Mutating a helical minibinder against a Chryseobacterium DUF3471 protein

The starting design is a 63-residue minibinder that sets its first two helices against a DUF3471 domain-containing protein from Chryseobacterium. Every structure and every verdict on binding here comes from computation, not from experiment.

Target sequence, possibly a single domain of the protein: MKNKLKPFTLLFLLASFFNLQSCDQMIDEIHKNKEEQNYVSPYRGKYTGTYTGDSTGELIINVSEKGSIEITRTSLNFSESYYTGFINASLNTTNKAPSGFMLIGNLNSKMGTWEMGSSKGNWTVKKN

Starting binder sequence: SDAEMLRLAARLYRIARAAGNVEDEVRLVRAAVLVRRGGEENIRRARRILRRLARKYPEQLSQ

Computed backbone of the complex, before any changes:
Amino acid sequence: MKNKLKPFTLLFLLASFFNLQSCDQMIDEIHKNKEEQNYVSPYRGKYTGTYTGDSTGELIINVSEKGSIEITRTSLNFSESYYTGFINASLNTTNKAPSGFMLIGNLNSKMGTWEMGSSKGNWTVKKN
Amino acid sequence: SDAEMLRLAARLYRIARAAGNVEDEVRLVRAAVLVRRGGEENIRRARRILRRLARKYPEQLSQ
């Protein structure tokens, strides 16, 4: 009769083991959330510069305390803005301006490439 | 007038692009930005840029 109880005992031990791993995962999530809550971006500030190539214009990049990025371009007769964030040290490329304008690069080198439909080129900024 | 300065900047910008002179393109975007910001100093700076570049491209401006 003990053989009928062995599968049930093993299943109960496996369920207990999952509970211990679940607690460790929960503790890790709490520490991650606390770190995110206290985060202040080392890139915070205002950057100004230019983009060149298939089109030429001016750039203003504003980085908030929490790492939100506002990118504004001004050409000869047009201005627009869009918001993005960081993936590691690089600019996130998920978002773009209404025209399709998007910066690719990072704020350590303060340079990179830009795209707008089939148009492309280079950009540079400096931190003010 | 500000409108005249912006029209000149646009003509010179097209000329600089056709010439492949990236530095002049940047100067002309700056000039247009200064005109739109306004104020005596900004307009003076924009006028100097436009006057210098107009003298650099006299034949292209006559077209």

From helix 1, binder Y13 and R17 reach the target's G53–T56 loop, and Y13 also touches target L76. Along helix 2, binder V22, E25, V29 and R30 follow the target from T52 to E58, while A32 and R36 meet a second target loop at S75 and L76.

1. Y13N replaces a helix 1 tyrosine that hydrogen-bonds to the backbone of target T56 and packs against T56 and L76. The mutation is predicted to impair binding. N13 keeps only the L76 contact, and binder V29 shifts from target T56 to S75. Asparagine is probably too short to span both loops as the aromatic ring does.

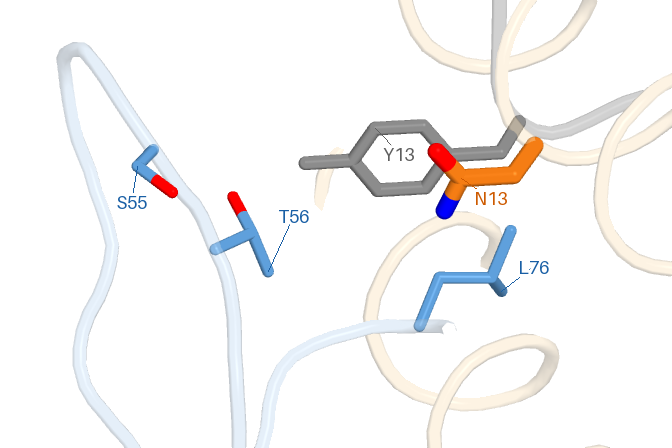
Y13N beside target S55, T56 and L76, with the old side chain gray, the new one orange and target residues blue. In every panel, a dashed line is a polar contact in that particular model; the discussion ignores those that don't recur across predictions.

2. R17H, R30N, V33K and R36K enter the starting design together. Binder R17 hydrogen-bonds to the backbone of target G53 and D54, R30 forms a salt bridge with E58, V33 grazes E58 and T74, and R36 hydrogen-bonds to the backbone of S75 and L76. The set is predicted to impair binding severely, and no reliable pose emerges. Losing several arginine interactions is a plausible cause, but this design cannot apportion the blame.

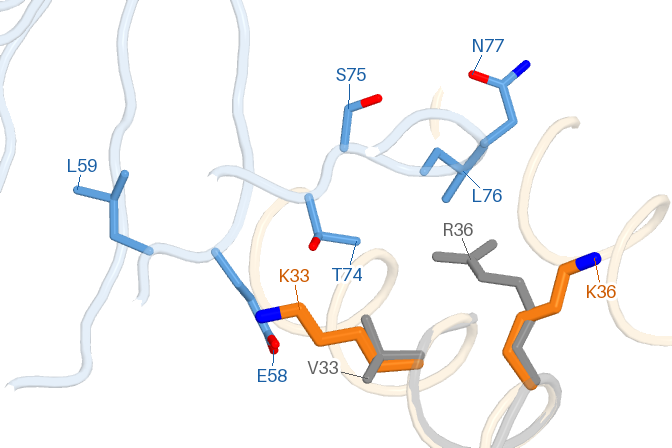
R36K and V33K, laid onto the earlier pose, near target E58, T74, S75 and L76.

3. E25H alters a helix 2 glutamate that hydrogen-bonds to target T56 and packs against it. Predicted binding is greatly impaired, and the binder's placement becomes uncertain. Histidine may be unable to accept the threonine's hydrogen bond with the reach and geometry of a carboxylate.

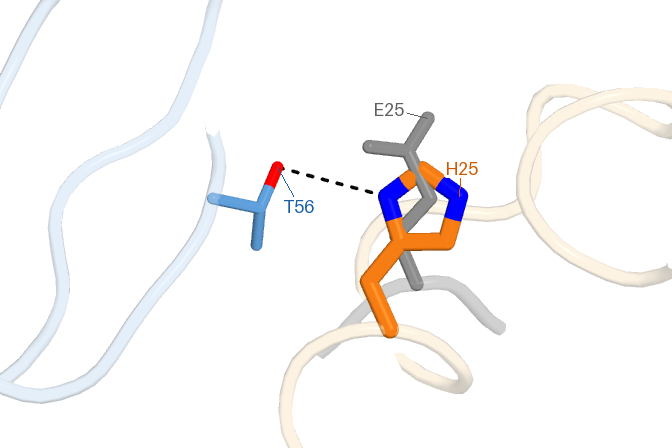
E25H beside target T56.

4. R36K, now alone, changes the helix 2 arginine that bonds to the backbone of target S75 and L76. Although the charge is conserved, the mutation is predicted to impair binding sharply. K36 holds the bond to L76 but not the one to S75. A broad guanidinium group probably fits this loop better than lysine's compact amino group.

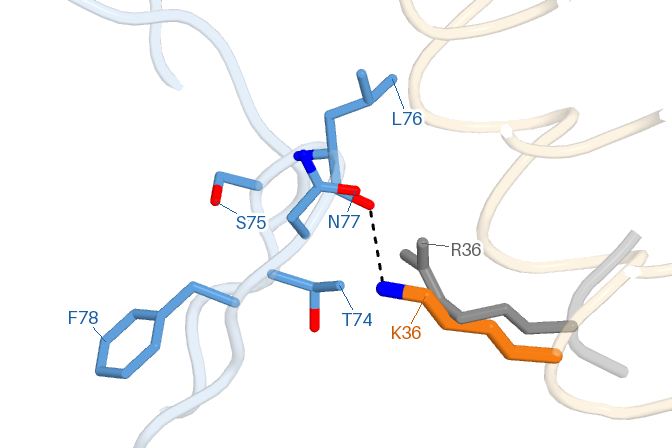
R36K beside the target stretch from T74 to F78.

5. V29K puts lysine in place of the helix 2 valine that rests on target T56, G57 and E58. A large impairment of binding is predicted, with no dependable pose. Glycine lets a partner come very close, so there may be little room here for a longer side chain, especially a charged one.

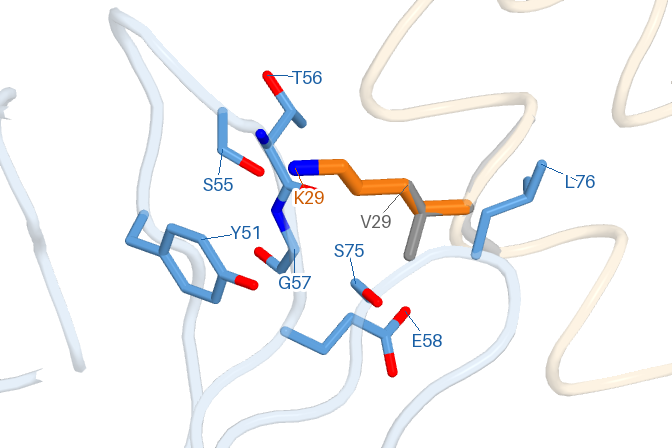
V29K, laid onto the earlier pose, among target residues including T56, G57 and E58.

6. V29I adds a methyl group to the same valine over target T56, G57 and E58. This too is predicted to impair binding greatly, and the model cannot place the binder with confidence. Since isoleucine is also hydrophobic and β-branched, size is the likeliest limit.

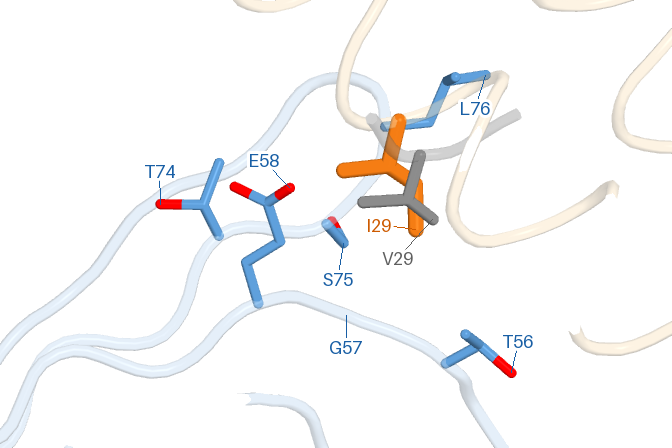
V29I near target T56, G57, E58 and L76.

7. A32K lengthens the helix 2 alanine that packs against target L76. The prediction is for heavily impaired binding, without a credible pose. Alanine presumably lets the helix lie close to the leucine, whereas lysine brings bulk and charge to a nonpolar contact.

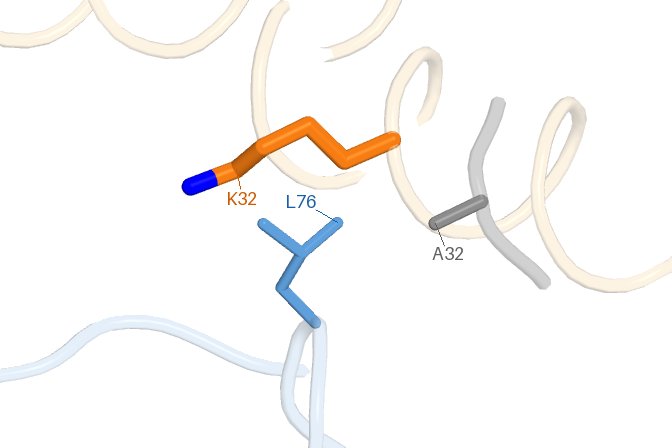
A32K beside target L76.

8. R30N, by itself, replaces the helix 2 arginine that pairs with target E58. It is predicted to impair binding drastically, leaving the pose unresolved. A short, neutral amide cannot form the salt bridge, which probably helps fix the helix over the target strand.

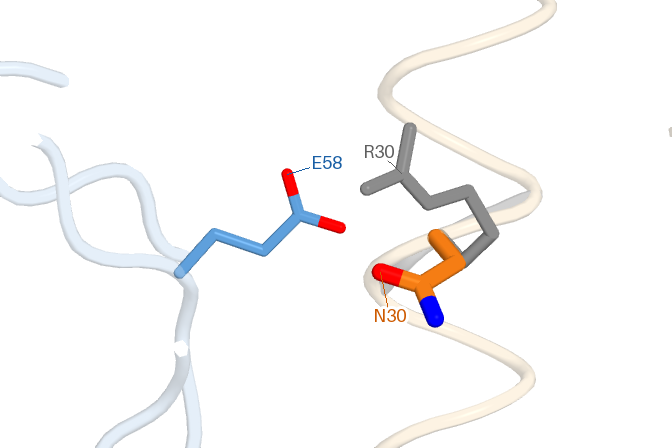
R30N, laid onto the earlier pose, beside target E58.

9. R30Q offers target E58 a longer amide in place of the same salt-bridging arginine. Again the mutation is predicted to impair binding by a wide margin. Q30 only brushes E58, and binder V29 loses touch with target T56. With both amides faring poorly, positive charge and reach appear to matter more than polarity.

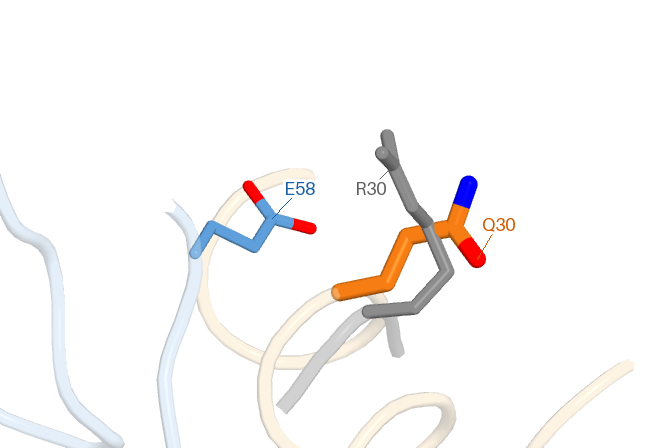
R30Q beside target E58.

10. E25R reverses the charge of the glutamate that bonds to and packs on target T56. Binding is predicted to be strongly impaired, and no trustworthy pose is found. Arginine is larger and donates hydrogen bonds, so it is unlikely to stand in for an acceptor.

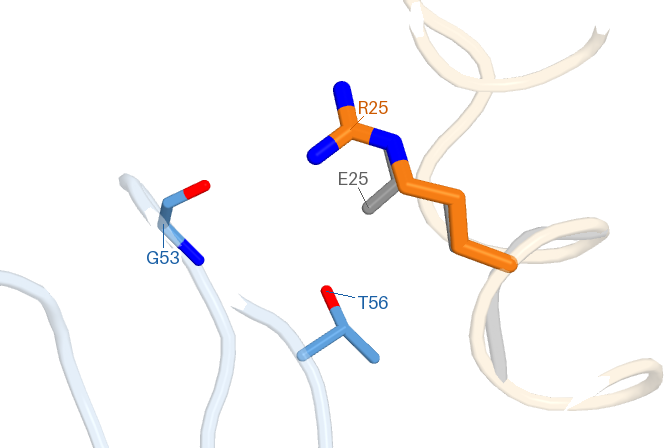
E25R, laid onto the earlier pose, near target G53 and T56.

11. E25A trims that glutamate, the partner of target T56, to a methyl group. This is predicted to impair binding greatly, and the pose is again uncertain. Crowding cannot explain an alanine result, so loss of the glutamate's own interactions is the simplest reading of all the mutations here.

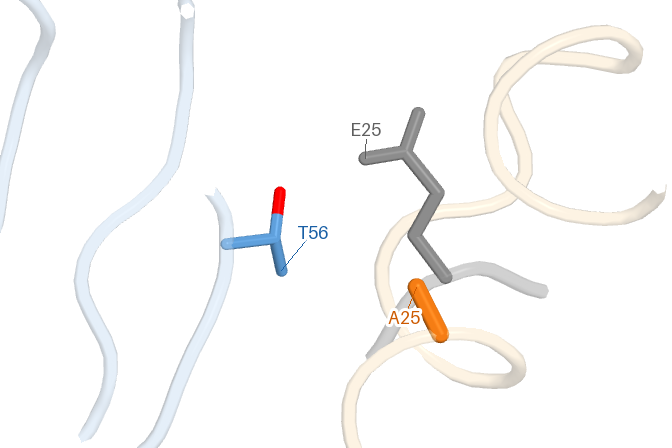
E25A beside target T56.

12. E25K, A32G, V33T and R36Y change helix 2 together. The original residues contact target T56, pack on L76, skim E58 and T74, and bond to the S75–L76 backbone, respectively. The combination is predicted to impair binding severely and yields no convincing pose. Positions 25, 32 and 36 are each sensitive to other substitutions, but no single mutation can be held responsible.

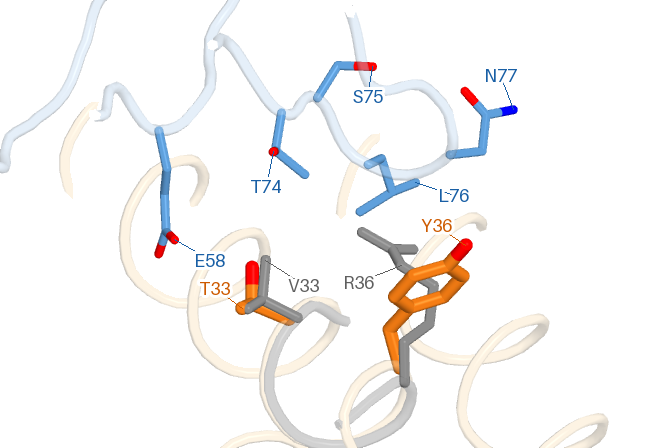
R36Y and V33T, laid onto the earlier pose, near target E58 and the T74–N77 stretch.

13. V22T gives a hydroxyl group to the valine that packs on target T52 near the start of helix 2. Predicted binding is essentially unchanged, so the starting design remains the best design so far. T22 still packs on T52, suggesting that a similar branched shape suffices.

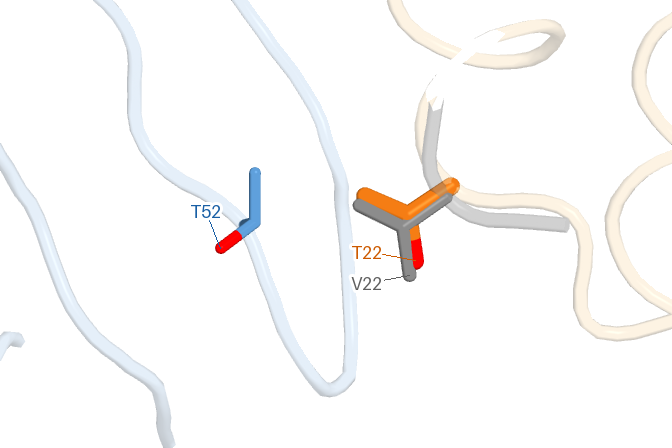
V22T beside target T52.

14. R45E reverses the charge of a helix 3 arginine that has no persistent contact with the target. The mutation is predicted to improve binding and becomes part of the best design so far. E45 makes no lasting contact either, so the interface does not explain the gain. Less repulsion within an arginine-rich helix is one possibility.

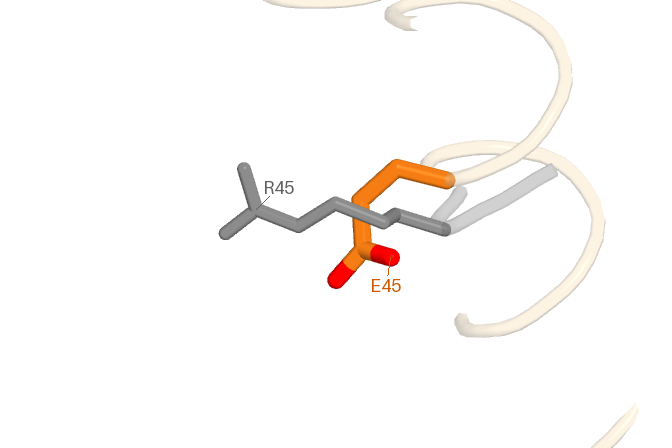
R45E, with no target residue near enough to draw.

15. A10E, added to the R45E design, replaces a helix 1 alanine that only just reaches target L76. An improvement in binding is predicted, and the mutation is kept. E10 now packs against L76, probably through its methylene groups, which could cover more of the leucine while the carboxylate stays in solvent.

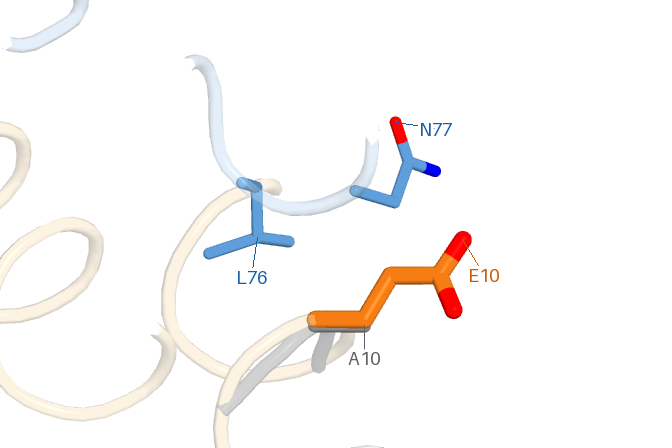
A10E beside target L76 and N77.

16. D2N and A3E in helix 1, with E23A and R37E in helix 2, are added to the design carrying R45E and A10E. None of the original residues touches the target consistently. Together the mutations are predicted to improve binding, and all are retained. The new residues also lack steady contacts, so any benefit is probably indirect, perhaps through helix stability or charge balance, and none can be credited individually.

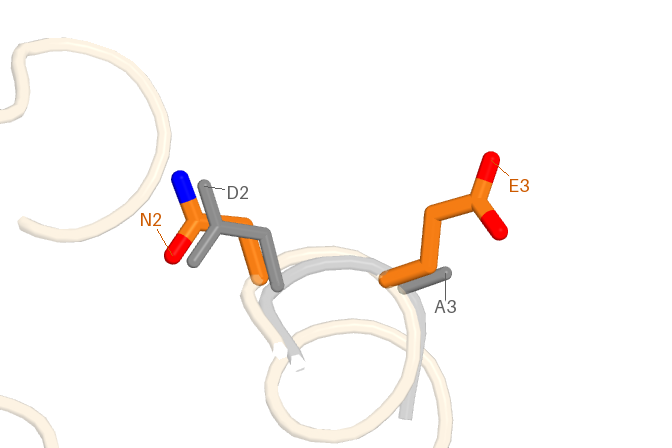
D2N and A3E, with no target residue near enough to draw.

The best design overall carries D2N, A3E, A10E, E23A, R37E and R45E. It is predicted to improve binding greatly over the start, and its interface is modelled with confidence.

Final binder sequence: SNEEMLRLAERLYRIARAAGNVADEVRLVRAAVLVREGGEENIREARRILRRLARKYPEQLSQ

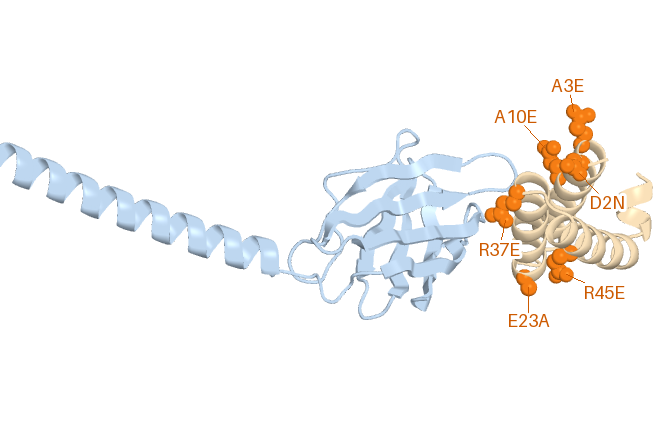
The final complex, with the target pale blue, the binder pale orange and the side chains that differ from the start as orange spheres.

The original interface largely persists, joined by binder E10 on target L76 and binder V26 on target T50. Binder R36 now bonds to the backbone of target L76 and packs on N77. It no longer bonds to S75, so that bond alone may not explain the preference for arginine over lysine.

For this target, the predictions favor a binder that grips both loops and fits closely over the G57–E58 strand. Target T56 is best served by glutamate at binder position 25 and tyrosine at 13. Target G57 and its neighbors favor valine at 29, and E58 favors arginine at 30. Around target L76, the preferred binder residues are a small alanine at 32, arginine at 36 for the backbone, and glutamate rather than alanine at 10. Binder R17 bonds to the G53–D54 backbone, although it is never mutated alone, and position 22 accepts valine or threonine against target T52.

The predictions argue against enlarging binder positions 29 or 32, shortening Y13, or replacing E25, R30 or R36; even lysine at 36 and isoleucine at 29 are costly. They favor leaving these contacts intact and adjusting the rim and outer surface, where each accepted step makes this arginine-rich binder less positive overall.